The binder, an antibody Fv, covered a patch of an ACB domain-containing protein made up of a glutamate-bearing helix, the loop after it, and parts of two other helices. All structures and outcomes here came from computational prediction, and none was measured at the bench.

Target: MSEEISAQLKNEFNETSELAKSLPIGVTNQEKLQLYAHFKQANEGDINTDRPGMMDFAGKAKWDEWNKLKGMSKQAAMEKYIQVYKDLKAKYVKD

Starting Fv: VH: EVQLLESGGGLVQPGGSLRLSCAASGLTIGRYHMTWVRQAPGKGLEWVSGITGAWNLIYYADSVKGRFTISRDNSKNTLYLQMNSLRAEDTAVYYCAKLRILRPSLDYWGQGTLVTVSS VL: DIQMTQSPSSLSASVGDRVTITCRSSQGFIKLFAWYQQKPEKAPQSLIYAATKLQSGVPSRFSGSGSGTDFTLTISNLQPEDFATYYCQQPYNGQFTFGGGTKVEIK

Backbone model:
């Protein structure tokens, strides 16, 4: 039995990814990595590349965070992405 | 108070180049998603390009990809649009505008600078 | 890219009228949907954000709504200062798209 992702969840996920582009500069690198990793898992599923080499520290951090989500379904990754964004918005409300 | 002031517009021949500037005061330009929006005489608004704040991502409209380059100099608190290979259809008033972080809309606009591309 | 169809392109109305402007988007992002007002020879100004929320300083006679991919700007009790051009706008994949505009003219 296959699992299908509802049009409503896909729309909310895509909407949230657009909103996330406007998050304030105070968002930490670890918080950005959480959004990045769930975005990649939601769109591409499990990580499918080799860990980057020695001098690519940013690439290694991105790879490591995505790799932690191995086995998470695309649907669950979309739901988690949305929740991570909502938590960040609540934490960083300005203006 | 927040102010955005565009400059660098003018008359240029097809194939020429111009660099537009948007000087900001009352905000730190590097912290925000900044955009260029243009309006041809008698026509509607057309988004041209944007650069995000926290993510430093850059986006272009298909009509300008490969010809225009958005950038900013945080030390001068200034946004730029380098326009190369200009065409007649690039004739417009060019506005810079700031995207609101939490409530995304273009909430501050400059007064615009006119670019005319004509033989 | 997203397709944005704004209608009508122009309308004529009298002071006191109720007017409705619509925008149909190929992708409905209610939280990102915005309306702008532009008076002649002026830069646009933010009017409505998140489809329904009034920008600070905007009179309550302006209202916005959205359902799925259909969005509406309504001006009740039209005033002389409301004769302007109105634009809808929404981002998608980092690109912004404006509707074609609606010019509201005095009858």
């Amino acid at each position: 039995m296959s699992e299908e992702i509802s049009a409503q969840l896909k729309n909310e996920f895509n909407e949230t990814s657009e909103l996330a582009k406007s998050l304030p500069i105070g968002v930490t690198n670890q918080e950005k990595l959480q959004l990045y990793a769930h975005f990649k898992q939601a769109n591409e599923g499990d990580i499918n590349t080799d860990r980057p080499g020695m001098m690519d520290f940013a690439g290694k951090a991105k790879w490591d965070e995505w790799n932690k989500l191995k086995g998470m379904s695309k649907q669950a990754a979309m739901e988690k992405y949305i929740q991570v964004y909502k938590d960040l918005k609540a934490k960083y409300v300005k203006d | 108070e927040v102010q955005l002031l565009e400059s660098g517009g003018g008359l240029v021949q097809p194939g020429g180049s111009l660099r537009l500037s948007c000087a900001a005061s009352g905000l730190t330009i590097g912290r925000y998603h900044m955009t260029w929006v243009r309006q041809a005489p008698g026509k509607g608004l057309e988004w041209v390009s944007g650069i995000t704040g926290a993510w430093n991502l850059i986006y272009y409209a298909d009509s300008v990809k490969g010809r225009f380059t958005i950038s900013r100099d945080n030390s001068k608190n200034t946004l730029y649009l380098q326009m190369n290979s200009l065409r007649a259809e690039d004739t417009a008033v060019y506005y810079c505008a700031k995207l609101r972080i939490l409530r995304p809309s273009l909430d501050y606009w400059g007064q615009g600078t006119l670019v005319t591309v004509s033989s | 890219d997203i397709q944005m169809t704004q209608s009508p392109s122009s309308l004529s109305a009298s002071v006191g009228d109720r007017v409705t402007i619509t925008c149909r988007s190929s992708q409905g992002f209610i939280k990102l949907f915005a309306w702008y007002q532009q008076k002649p020879e002026k830069a646009p100004q933010s009017l409505i954000y998140a489809a329904t929320k009034l920008q600070s300083g905007v009179p309550s006679r302006f209202s916005g709504s959205g359902s799925g991919t259909d969005f509406t700007l309504t001006i009740s009790n039209l005033q002389p200062e409301d004769f302007a051009t109105y634009y809808c706008q929404q981002p998608y994949n980092g690109q912004f798209t404006f509707g074609g505009g609606t010019k509201v003219e005095i009858k």

Numbering runs sequentially along each chain, without an antibody numbering scheme. In the starting model, the light chain lay along the helix, making backbone hydrogen bonds to target N11, E15 and E18. The heavy chain reached target P24 and I25 in the loop and set its W55 against target K21, K32 and L35.

## Round 1

Heavy-chain A54V with light-chain F29H/N93D/G94T gave far lower predicted affinity than the start, which remained the running best. Heavy-chain A54 had hydrogen-bonded through its backbone to target K32, and all three light-chain residues had contacted target E18. The variant could not be placed reliably. An aspartate near that glutamate may have been repelled, but no single cause was isolated.

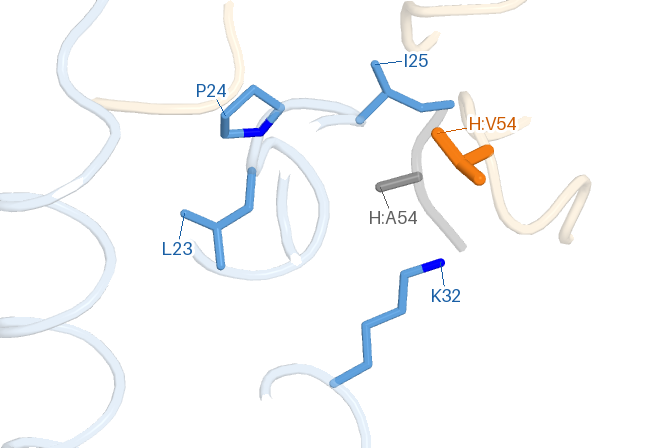
Heavy-chain A54V overlaid on the earlier pose near target L23, P24, I25 and K32, with the old side chain gray, the new one orange and target residues blue. Only one of the repeated predictions is pictured each time, with dashes for its possible hydrogen bonds; only those that persist from model to model count as bonds in the text.

## Round 2

Heavy-chain G30L/T52K with light-chain F29P was predicted to weaken binding greatly and was dropped. No dependable pose emerged. Light-chain F29 had lain across target N11, N14, E15 and E18, a span proline probably could not cover, and the new lysine may have put a positive charge beside target K21.

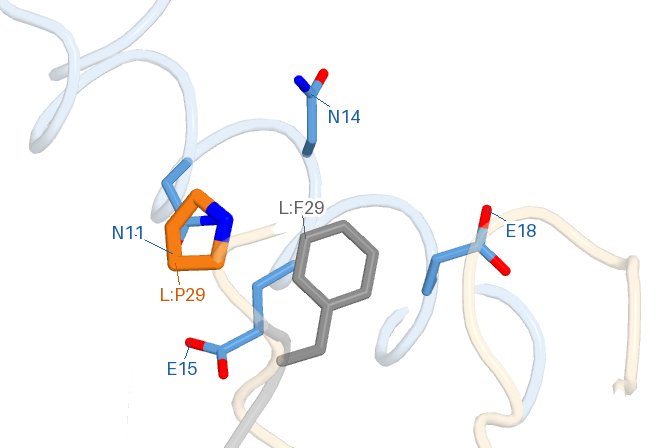
Light-chain F29P overlaid on the earlier pose, with target N11, N14, E15 and E18.

## Round 3

Heavy-chain H33R raised predicted affinity and became the running best. The CDR-H1 histidine had only grazed target K21, whereas arginine packed against target S22 and hydrogen-bonded to it, probably thanks to its longer reach. Heavy-chain A54 also gained a backbone-to-backbone bond with target L23, and heavy-chain I101 picked up target V93, although heavy-chain P104 lost its packing on target L19.

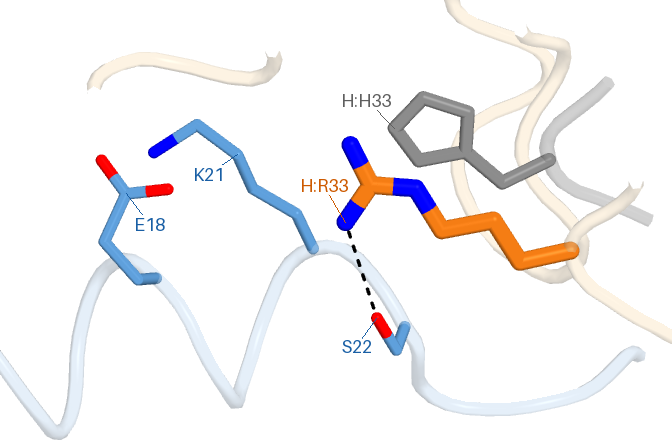
Heavy-chain H33R with target E18, K21 and S22.

## Round 4

With heavy-chain R100K/I101L and light-chain Y92R, predicted affinity was lower, so the running best stood. In CDR-H3, lysine lost the arginine's salt bridge to target D95, and leucine gave up the isoleucine's packing on target P24 and V93. Heavy-chain R33 also let go of target S22. Any of these losses could have contributed.

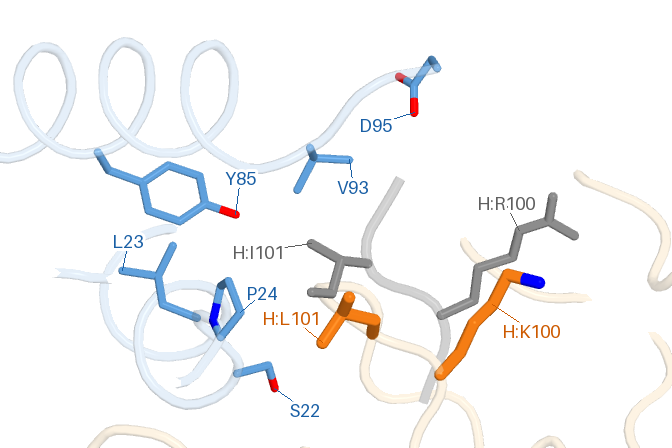
Heavy-chain R100K/I101L with target S22, P24, V93 and D95.

## Round 5

Heavy-chain W55Y lowered predicted affinity and was not kept. Tyrosine at this CDR-H2 position still leaned on target K21 and K32, but lost target L35 and the hydrogen bond to the target A20 backbone. The site seemed to favor the indole, which combines a broad nonpolar face with an NH donor.

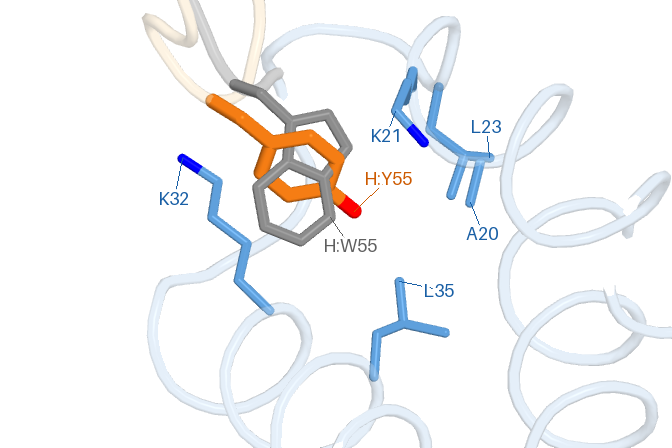
Heavy-chain W55Y among target A20, K21, K32 and L35.

## Round 6

Heavy-chain I101L/R103Q with light-chain F29M brought a large drop in predicted affinity and was discarded. Leucine again failed to hold target P24 and V93. Methionine kept target E15 and E18 but lost N11 and N14, suggesting that it covered the helix less well than a flat ring. Heavy-chain position 103 made only glancing contact either way.

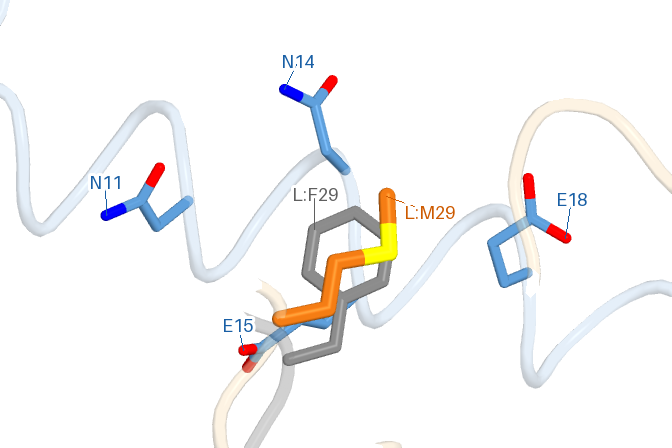
Light-chain F29M beside target N11, N14, E15 and E18.

## Round 7

Heavy-chain R31Y/G53A/L102D with light-chain P91Q was predicted to strengthen binding, and all four were carried forward. Heavy-chain Y31 kept target P24 and traded hydrogen bonds with target I25 for bonds to the backbone of target Y92 and K94. Heavy-chain A53, with its added methyl, packed on target P24.

Light-chain Q91, a donor where proline had none, hydrogen-bonded to target E18, which also gained a salt bridge from heavy-chain R33. On the other hand, heavy-chain D102 sat near the like-charged target D95, and light-chain F29 lost much of its packing, so not every substitution necessarily helped.

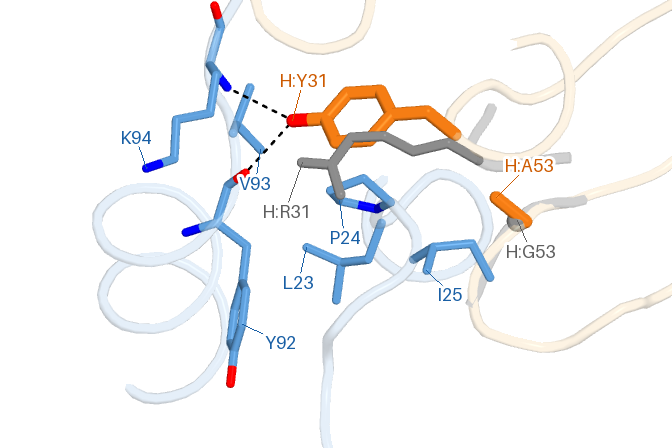
Heavy-chain R31Y/G53A with target P24, I25, Y92 and K94.

## Round 8

Heavy-chain A53G/I101L with light-chain Q91Y left predicted affinity far below the running best and was rejected. Glycine lost the packing on target P24, and the salt bridge from heavy-chain R33 to target E18 disappeared. Yet leucine settled against target L19, S22, L23 and V93, and tyrosine hydrogen-bonded to target E18 and S22, so the contacts did not readily explain the size of the drop.

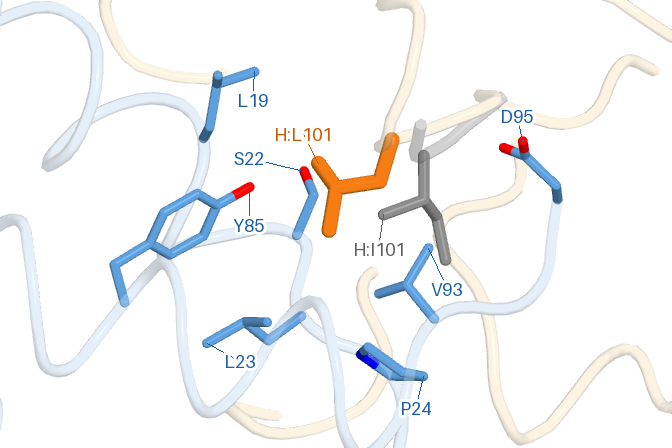
Heavy-chain I101L among target L19, S22, L23, P24 and V93.

## Round 9

Light-chain L32T left predicted affinity about unchanged and was not adopted. The smaller CDR-L1 side chain kept target E18 and L19 but lost E15, which light-chain F29 and I30 picked up. Some polar contacts to target E18 also went, and the gains and losses apparently balanced.

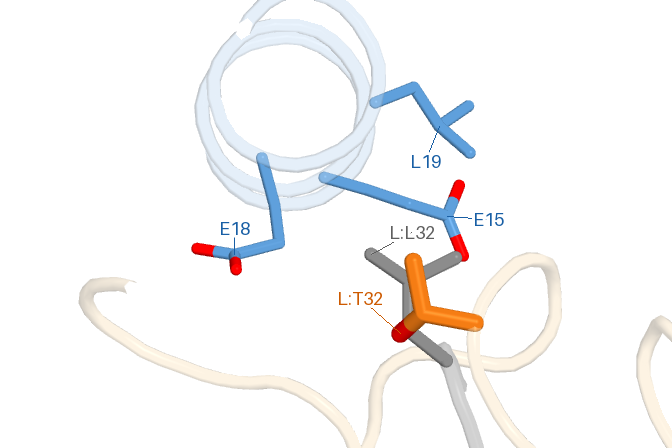
Light-chain L32T with target E15, E18 and L19.

## Round 10

Heavy-chain L99A/R103T with light-chain L32T gave higher predicted affinity and a new running best. The two new CDR-H3 residues had little or no contact with the target, and light-chain T32 packed only on target L19. Elsewhere, heavy-chain Y31 left target Y92 and K94 to pack on I25 and pair with its backbone, and heavy-chain A53 reached that isoleucine too. The benefit may therefore have been indirect, and it came despite the loss of the salt bridge to target E18.

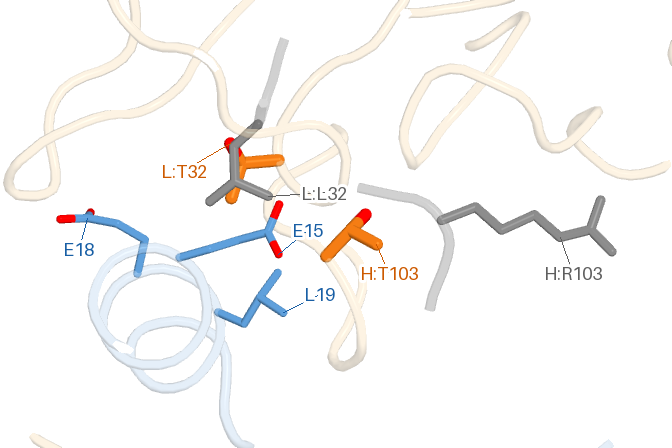
Light-chain L32T and heavy-chain R103T with target E15, E18 and L19.

## Round 11

After heavy-chain R33K/R100G/I101F and light-chain T32V, predicted affinity fell sharply, and the set was dropped. Lysine kept the charge but lost the hydrogen bond and packing at target S22, hinting that arginine's shape mattered. Phenylalanine retained target P24 and V93, but heavy-chain Y31 lost contacts with target P24 and I25. A new salt bridge from heavy-chain D102 to target K89 was evidently not enough.

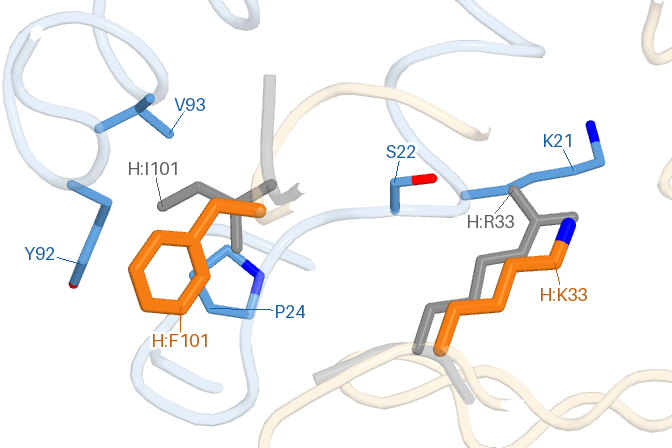
Heavy-chain R33K/I101F with target K21, S22, P24 and V93.

## Round 12

Heavy-chain T52A/Y59R with light-chain F29R was predicted to weaken binding severely and was set aside. Heavy-chain T52 and Y59 had both rested on target K21. The variant's placement was too uncertain to read, but shrinking one and making the other positive plausibly suited that lysine poorly. The light-chain ring over the helix was gone as well.

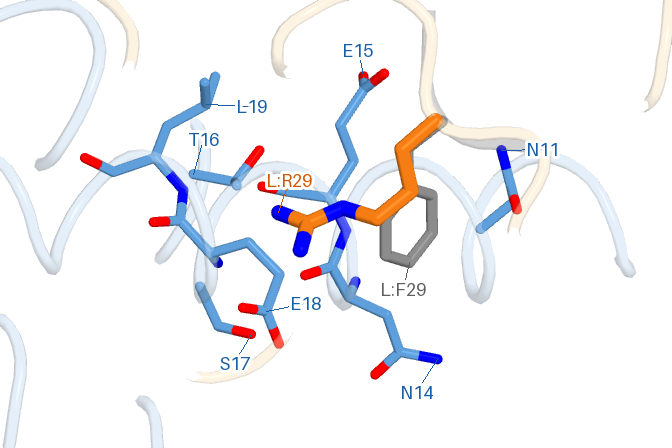
Light-chain F29R overlaid on the earlier pose near target N11, N14, E15 and E18.

## Round 13

Light-chain I30L made no appreciable difference to predicted affinity, and isoleucine stayed. Both residues hydrogen-bonded to target E15 through the CDR-L1 backbone, which probably explained why a similar side chain was tolerated.

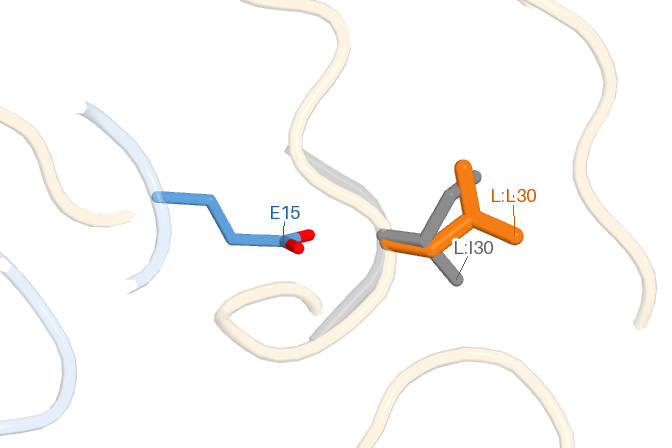
Light-chain I30L beside target E15.

## Round 14

With light-chain Y92S, predicted affinity held roughly level, and the running best was retained. Tyrosine and serine alike only brushed target E18, so this CDR-L3 ring appeared to add little.

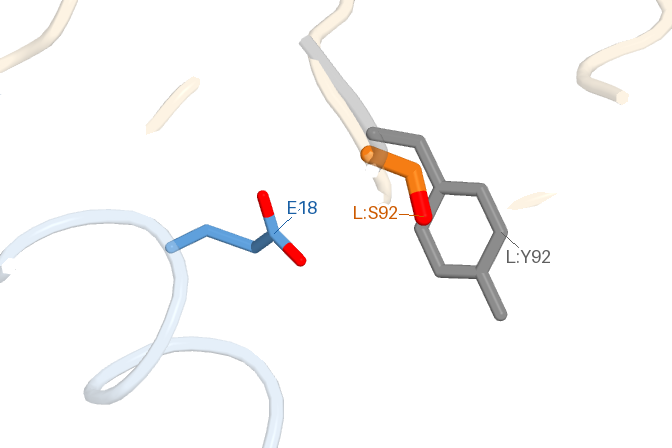
Light-chain Y92S beside target E18.

## Round 15

Heavy-chain R100K was predicted to leave binding much the same and was not kept. The arginine no longer bridged to target D95 as it had before round 4, and either residue merely skimmed target S22. In this background there was apparently little to lose.

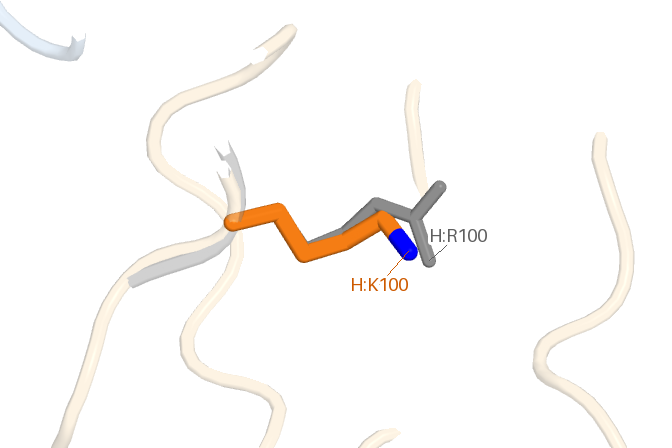
Heavy-chain R100K, with no target residue close enough to draw.

## Round 16

Light-chain T52S had essentially no effect on predicted affinity, so threonine remained. Neither residue at this CDR-L2 position made consistent contact with the target, so the missing methyl presumably mattered little.

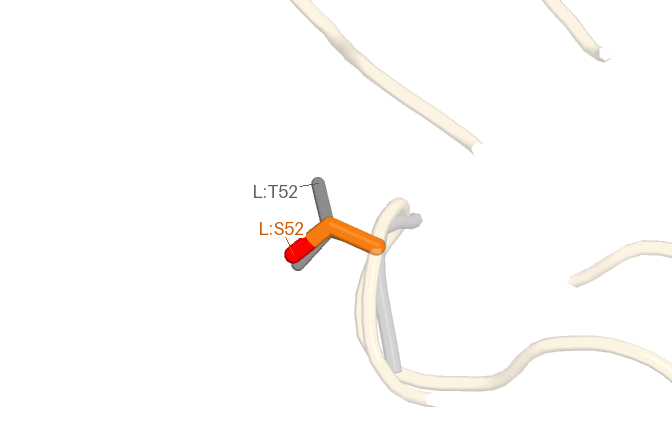
Light-chain T52S, with no target residue near enough to show.

## Round 17

Heavy-chain R33Y/P104G with light-chain F29T gave much lower predicted affinity and was discarded. It removed both the arginine bonded to target S22 and the ring spanning the target helix, while glycine may have loosened CDR-H3. With no trustworthy pose for the variant, these remained only plausible causes.

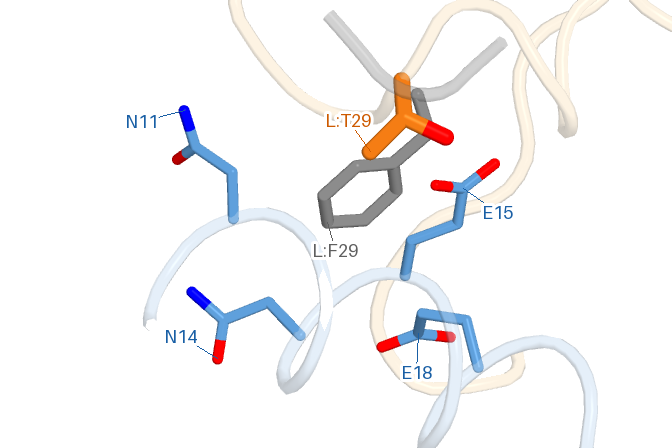
Light-chain F29T with target N11, N14, E15 and E18.

## Round 18

Heavy-chain T52Y with light-chain F29H/Y92A was predicted to weaken binding greatly, leaving the running best in place. Histidine kept target N14 and E15 but lost N11 and E18. The new tyrosine still packed on target K21, but nearby heavy-chain A54 lost its backbone bond to target L23, perhaps because the added bulk shifted CDR-H2. Light-chain position 92 stayed peripheral.

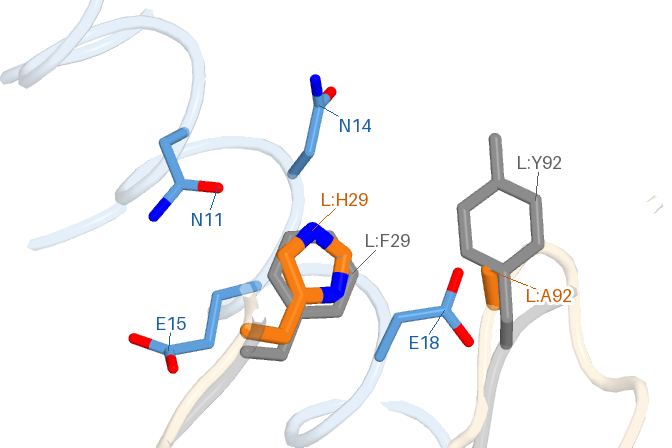
Light-chain F29H/Y92A with target N11, N14, E15 and E18.

## What the predictions favored

The best design overall came from round 10, with a confidently modelled interface and far higher predicted affinity than the start. It carried heavy-chain R31Y/H33R/G53A/L99A/L102D/R103T and light-chain L32T/P91Q.

Final Fv: VH: EVQLLESGGGLVQPGGSLRLSCAASGLTIGYYRMTWVRQAPGKGLEWVSGITAAWNLIYYADSVKGRFTISRDNSKNTLYLQMNSLRAEDTAVYYCAKARIDTPSLDYWGQGTLVTVSS VL: DIQMTQSPSSLSASVGDRVTITCRSSQGFIKTFAWYQQKPEKAPQSLIYAATKLQSGVPSRFSGSGSGTDFTLTISNLQPEDFATYYCQQQYNGQFTFGGGTKVEIK

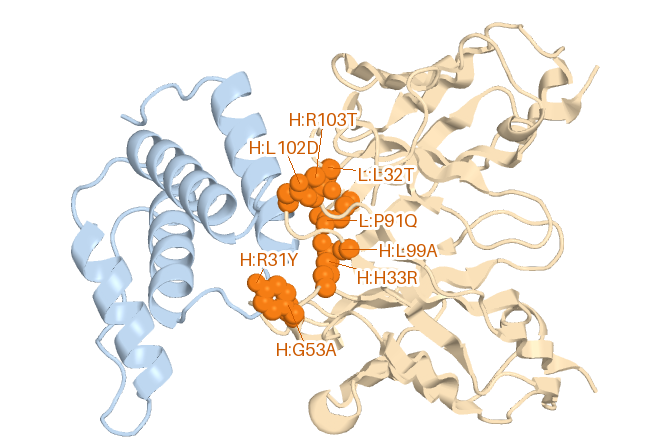
The final complex, with the target pale blue, the binder pale orange and side chains that differ from the start as orange spheres.

The clearest preferences came from single substitutions in the heavy chain. The predictions favored a long hydrogen-bond donor, arginine, at position 33 facing target S22, and tryptophan over tyrosine at 55, bonded to target A20 and packed against K21, K32 and L35.

Less certainly, because the evidence came from combined substitutions, they favored nonpolar cover for the target loop: heavy-chain Y31 and A53 on target P24 and I25, and the beta-branched heavy-chain I101 on target P24 and V93. Heavy-chain T52 and Y59 flanked target K21. Along the helix, the favored design had an aromatic light-chain F29, a donor at light-chain 91 for target E18, and backbone bonds from light-chain 30, 31, 93 and 94 to target E15 or E18.

Light-chain 30, 32, 52 and 92 and heavy-chain 100 each tolerated the one substitution tested there alone. The predictions argued against shrinking heavy-chain W55, and against replacing heavy-chain R33, T52 or I101 or light-chain F29, although those four were only ever replaced alongside other changes.